Target, a Bacillus regulatory protein: MSFSHFEKQKAKLFSGVSTVTSNQNEATEKGKIPSMWSLYRERFPHKERQDMKRDTIALYSDYESEEYGAYTFSIGTFADQHEKAANVISLPASEYAVFVSRRGRIEEVVFETWQEIWTWAEKNLRTYTGDYEVYGEQAVNPENAQVAIYIAVDRKK

Starting design, a 67-residue minibinder: MPPHEAFGRMMLKYLAKEVEKKYPDDPEAREVVRRAREMARRMERGEEVDMKEVARLIREMFEILRR

Predicted starting complex, target first:
């Protein structure tokens, strides 16, 4: 079970590169997510890990219809204090259900974790206000990685 | 199997379960589930499949789940 805990977070700013896609599109040769990762790696090889000590964030936002429709996929970093970045996305204050993948090949463990999220017993709590994957030190080796996925939720009393 | 085909097969299996759970007695939904599962089985056997048809089945199931 990849579910770890609930965590409250303040509003934050995200900056990075973005594209619009859907899971239907990602099941075809025209899927955009792999090329977005290639583009990001070309622009930001590894200096961001050394100089800024920031995790790489893959953000899912602007959901048209939950996981069934279009959404914006972005790769970048959170930037609370760097307000002058281009392509800023605002995430509202939110509680998150945090899922931590098993260790393994990065593409496999991330997809397996999403399958658990989509079938999660409390998935009705999801707000779709912005969900993200955190690629930190545990994700440096793509053949032996562990990734945390943060799912926006509302646990009203 | 290419990455997008692996993703497509997994989506067919996942969505078929969700449609069946949400609409167990809807004949149209049941027919889409049957087609999706047949397609996934062909892909698992290594048969060459039309990925446009796979994408179409995925869209049909997403449309059902949006209701």
């Amino acid at each position: 079970m990849s579910f770890s805990h609930f965590e409250k977070q303040k509003a934050k700013l995200f900056s990075g590169v973005s594209t619009v896609t859907s899971n239907q599109n990602e099941a075809t040769e025209k899927g955009k997510i792999p090329s977005m990762w290639s583009l990001y790696r070309e622009r930001f090889p590894h200096k961001e890990r050394q100089d800024m000590k920031r995790d790489t964030i893959a953000l899912y936002s602007d959901y048209e219809s939950e996981e069934y429709g279009a959404y914006t996929f972005s790769i970048g970093t959170f930037a609370d204090q760097h307000e002058k970045a281009a392509n800023v996305i605002s995430l509202p204050a939110s509680e998150y259900a945090v899922f931590v993948s098993r260790r393994g090949r990065i593409e496999e463990v991330v997809f397996e974790t999403w399958q658990e999220i989509w079938t999660w017993a409390e998935k009705n709590l999801r707000t779709y206000t912005g969900d993200y994957e955190v690629y930190g030190e545990q994700a440096v080796n793509p053949e032996n990685a562990q990734v945390a996925i943060y799912i926006a939720v509302d646990r009203k009393k | 199997m290419p990455p997008h085909e692996a993703f497509g097969r997994m989506m067919l299996k996942y969505l078929a379960k969700e449609v069946e759970k949400k609409y167990p007695d809807d004949p149209e939904a049941r027919e889409v589930v049957r087609r999706a599962r047949e397609m996934a089985r062909r892909m698992e056997r290594g048969e060459e499949v039309d990925m446009k048809e796979v994408a179409r089945l995925i869209r049909e199931m997403f449309e059902i789940l949006r209701r």

The site is largely helical. The binder's first helix lies against target N23 and E26 to E29, and against target F111, W118, T119 and K123. Its third helix meets target N23, Q24, E64 and Y68. Below, residues belong to the binder unless assigned to the target, and the template is the best design so far. All structures and binding outcomes here are computed predictions, not assay results.

## Variant 1

How does H4→I + F7→A + R59→Y + L65→V look for binding?

Poor: predicted binding deteriorates, and the starting design remains the template. There, H4 rests on target A27, T28 and E29, F7 on target N23, E26, A27 and F111, R59 on target Q24, and L65 on target Y68. Losing the F7 ring plausibly leaves a gap, but the variant has no reliable pose and no swap can be singled out.

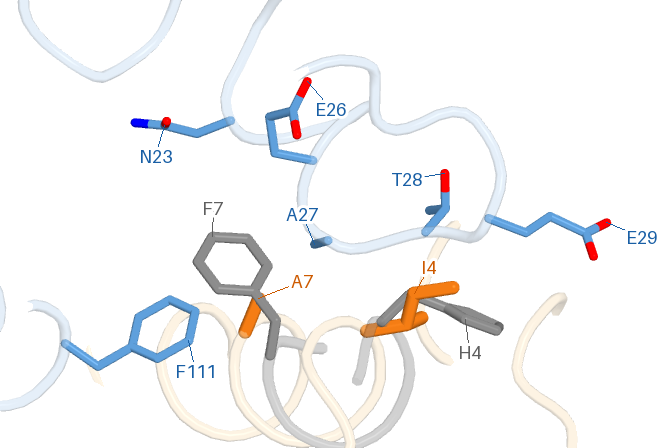
H4→I + F7→A near target N23, E26, A27, T28, E29 and F111, with old side chains gray, new ones orange and target residues blue. Dashes in these pictures mark polar contacts in a single prediction; the text goes by what most predictions agree on, which may be fewer bonds.

## Variant 2

Which way does affinity move with G8→L + Y14→F + E18→Q + E48→D?

Downward, by prediction. Neutral glutamine cannot keep E18's salt bridge to target K123, and leucine adds bulk where G8 grazes target A27. Y14 lies on target W118 and T119, while loop residue E48 has no lasting contact. The variant cannot be placed with confidence, so the cause stays open.

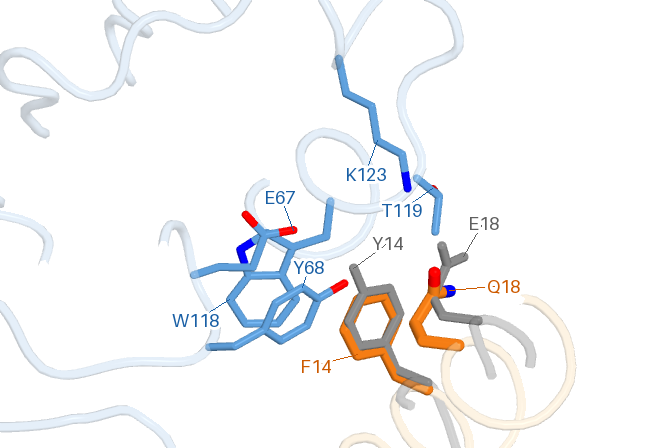
Y14→F + E18→Q near target W118, T119 and K123.

## Variant 3

How would you rate G8→F + R66→F as a change to binding?

Most likely harmful, according to the model. Phenylalanine forfeits the charge that pairs R66 with target E64, and a ring at position 8 may crowd target A27. Both are inferences, since no dependable pose emerges.

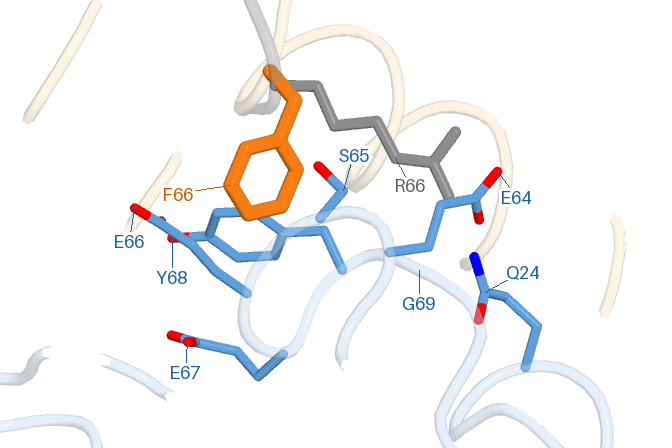
R66→F near target E64, S65 and Y68, with the variant laid onto the earlier pose.

## Variant 4

Is Y14→F + K21→R affinity-enhancing, affinity-reducing or affinity-neutral?

It is predicted to be affinity-enhancing, and becomes the template. F14 keeps the tyrosine's contacts with target W118 and T119 and adds target Q115, while R21, like the lysine, sits near positively charged target K123. A ring without a hydroxyl may settle better here, though the two swaps are not tested apart.

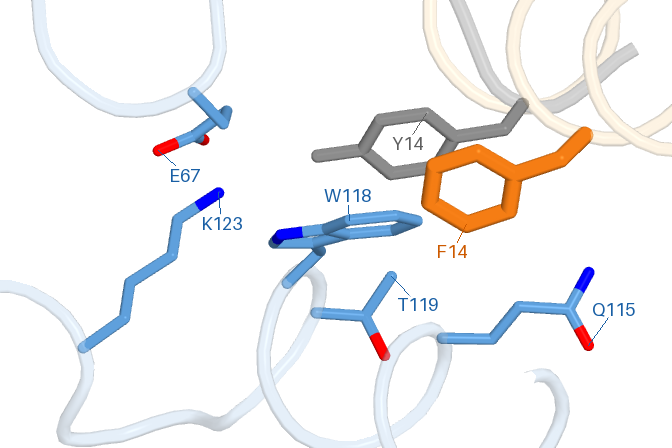
Y14→F near target Q115, W118 and T119.

## Variant 5

Does M10→V + M51→L reduce affinity for the target?

Yes, computed affinity seems to decrease. V10 touches target Q115 and W118 as well as M10's partner, target F111, while L51 loses methionine's faint contact with target A27 to E29. The binder shifts: F14 leaves target Q115 and T119 for target Y68, and M11 leaves target F111. That rearrangement may cost more than valine gains.

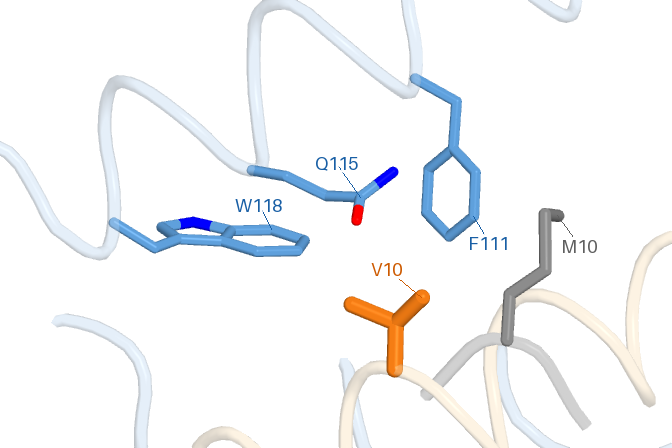
M10→V near target F111, Q115 and W118.

## Variant 6

How does F62→Y look for binding?

Very promising: predicted binding improves greatly, making this the template. The ring still lies against target N23, Q24 and Y68, and now also hydrogen-bonds to target N23. Elsewhere, P3 gains target P34 and A55 gains target Q24. This lone swap earns the credit, probably because its hydroxyl finds a polar partner without sacrificing aromatic packing.

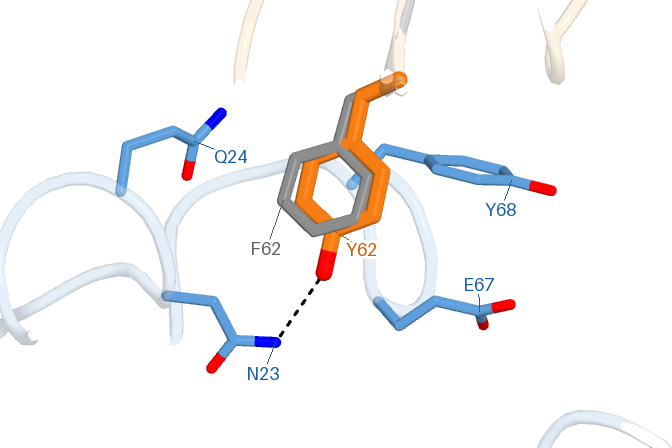
F62→Y near target N23, Q24, E67 and Y68.

## Variant 7

In which direction does M51→I + Y62→F move affinity?

Sharply downward, in the model. I51 makes firmer contact with target T28 than methionine does, but F62 loses the hydrogen bond to target N23, and A55 parts from target Q24. Given variant 6, the missing hydroxyl is the likely cause.

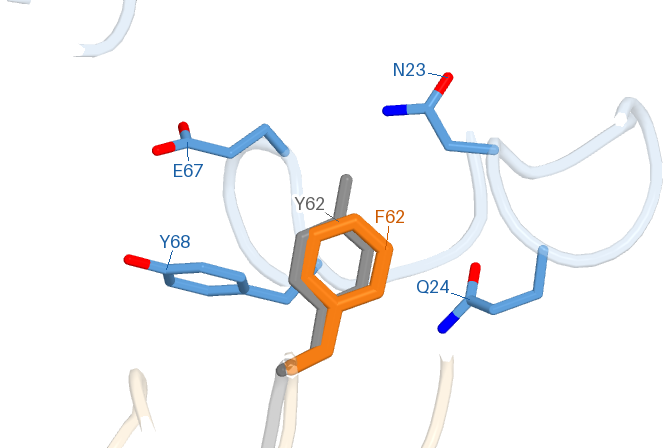
Y62→F near target N23, Q24, E67 and Y68.

## Variant 8

How does P3→V + F7→H rate as a modification?

Very harmful to predicted binding. H7 keeps only target F111, giving up target N23, E26 and A27. V3 meets target E26 and A27 instead of proline's partner, target P34. The pose shifts and H4 loses its patch, suggesting that the smaller, more polar ring at position 7 anchors the helix poorly, although V3 may contribute.

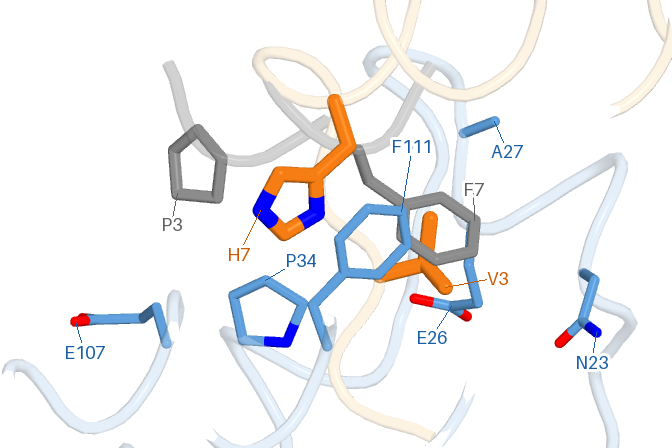
P3→V + F7→H near target N23, E26, A27, P34 and F111.

## Variant 9

Does Y62→S count as enhancing, reducing or neutral for affinity?

Strongly affinity-reducing, as computed. Serine still touches target Y68 but loses target N23 and Q24, hydrogen bond included, and contacts along the first helix reshuffle. A hydroxyl alone appears insufficient: it probably needs the ring to fill the space and carry it to target N23.

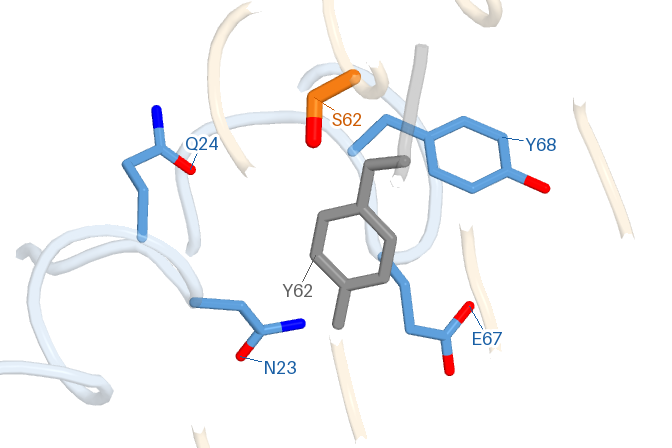
Y62→S near target N23, Q24, E67 and Y68.

## Variant 10

Does F7→D + Y62→L lower the binder's affinity?

Yes, predicted affinity falls steeply, and no trustworthy pose is found. Aspartate would put a negative charge where F7 lies against target E26 and hydrophobic target F111. Leucine cannot reproduce Y62's hydrogen bond to target N23. Either or both could be responsible.

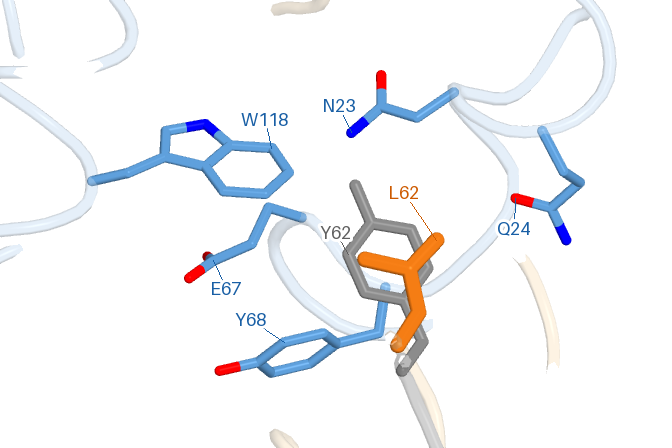
Y62→L near target N23, Q24, E67 and Y68.

## Variant 11

What is the outlook for binding with H4→Y + M10→Q + Y62→F + E63→K?

Very poor: modelled binding deteriorates greatly. Y4 keeps histidine's contacts with target A27 to E29, Q10 stays on target F111, and position 63 remains without a steady partner. The visible losses are the hydrogen bond to target N23 and P3's contact with target P34, which again points toward Y62→F.

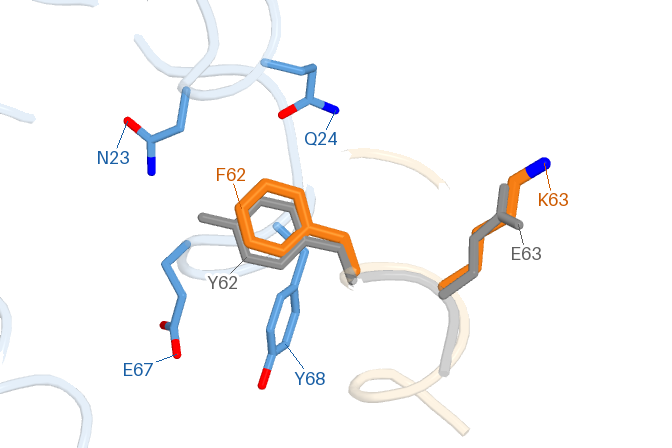
Y62→F + E63→K with target N23, Q24, E67 and Y68.

## Variant 12

Where does affinity go with E18→R + K52→E?

Upward, by prediction, and both swaps enter the template. R18 keeps glutamate's contact with target T119, and R59 gains target Q24. Yet R18 sits near positive target K123, and E52, replacing an unengaged lysine, sits near negative target E29. Like charges should repel, so the contacts do not readily explain the gain.

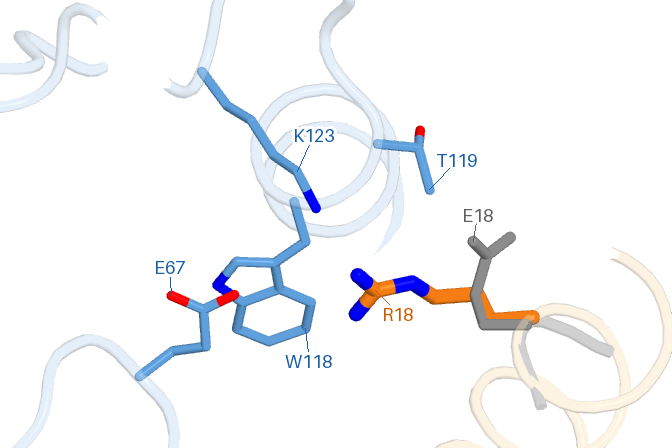
E18→R near target E67, W118, T119 and K123.

## Variant 13

How would you rate P2→L + P3→G + M10→K + A55→G?

Most likely beneficial: computed binding improves, and this becomes the template. Unlike P2, L2 engages target E107 and F111, while M1 gains target W37 and Y135, and Y62 gains target E67. K10 stays on target F111. The glycines only graze their predecessors' partners, target P34 and Q24. Removing the prolines may free the N-terminus to reach aromatic surface, but no swap is isolated.

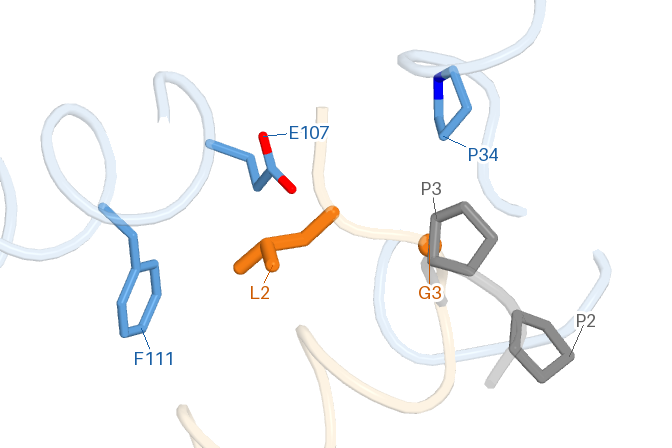
P2→L + P3→G near target P34, E107 and F111, with the old binder laid onto the new pose.

## Variant 14

Which category fits G3→L + F7→G: affinity-enhancing, affinity-reducing or affinity-neutral?

Affinity-reducing, in the prediction. G7 keeps none of phenylalanine's contacts, while L3 takes over target E26, A27 and F111. That may partly fill the vacancy, but H4 loses target A27 and T28, and M1 loses target Y135. The decline comes despite a new salt bridge from E52 to target K30.

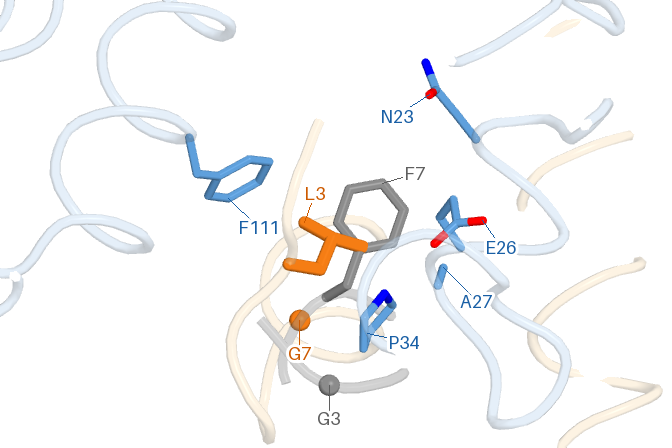
G3→L + F7→G near target N23, E26, A27, P34 and F111.

## Variant 15

Does G8→I + F14→Q + M51→H + Y62→N reduce affinity?

Yes, expected affinity drops sharply, and the binder's placement is uncertain. Polar amides replace the F14 ring on target W118 and the Y62 ring on target N23 and Y68. Isoleucine adds bulk beside target A27, and histidine replaces methionine on target E29. Lost aromatic packing is a plausible cause, though blame cannot be apportioned.

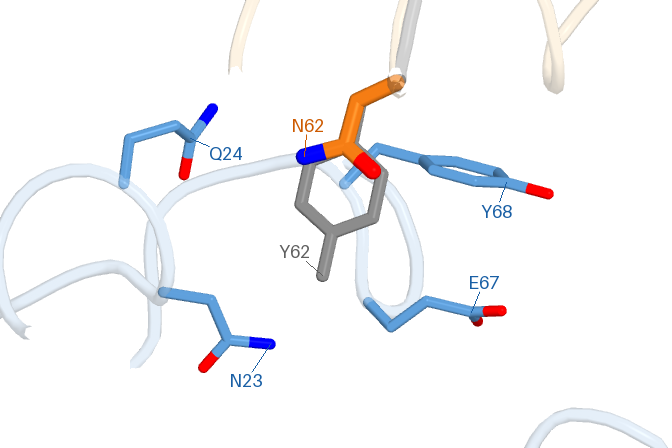
Y62→N near target N23, Q24, E67 and Y68, with the variant laid onto the earlier pose.

## Variant 16

How does G55→S + R66→E look for binding?

Unremarkable: predicted binding is about unchanged, and the template stays. S55 hydrogen-bonds to the backbone of target Q24, which glycine only brushes. E66 keeps arginine's hydrogen bond to target S65 and contact with target Y68, suggesting that charge matters little there in this template, unless the two swaps offset each other.

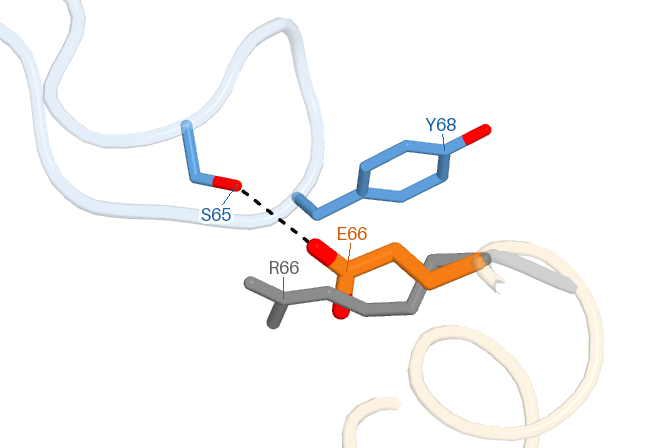
R66→E near target S65 and Y68.

## The resulting design

Variant 13 is the best overall, with far better predicted binding than the start. It carries P2→L + P3→G + M10→K + Y14→F + E18→R + K21→R + K52→E + A55→G + F62→Y.

Its sequence: MLGHEAFGRKMLKFLAKRVERKYPDDPEAREVVRRAREMARRMERGEEVDMEEVGRLIREMYEILRR

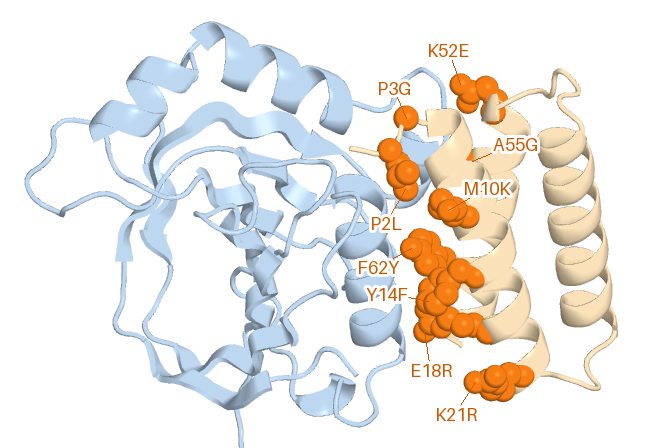
The whole final complex, with the target pale blue, the binder pale orange and side chains that differ from the start as orange spheres.

## What this target wants

The predictions most clearly favor tyrosine at binder position 62, with its ring against target Q24 and Y68 and a hydrogen bond to target N23. They also favor designs with phenylalanine at 7, spanning target N23, E26, A27 and F111, and at 14, on target Q115, W118 and T119. H4, M11 and I58 add packing, as do hydrophobic M1 and L2 on target W37, Y135 and F111. Outside position 62, the evidence comes from contacts and combined swaps, so it is less certain.

The predictions disfavor removing either the ring or the hydroxyl of Y62, and replacing F7 with a small or polar residue. Bulk at position 8 also looks risky, though it is never tested alone. Charge pairing is a weak guide here: the favored designs keep their aromatic packing and the hydrogen bond to target N23.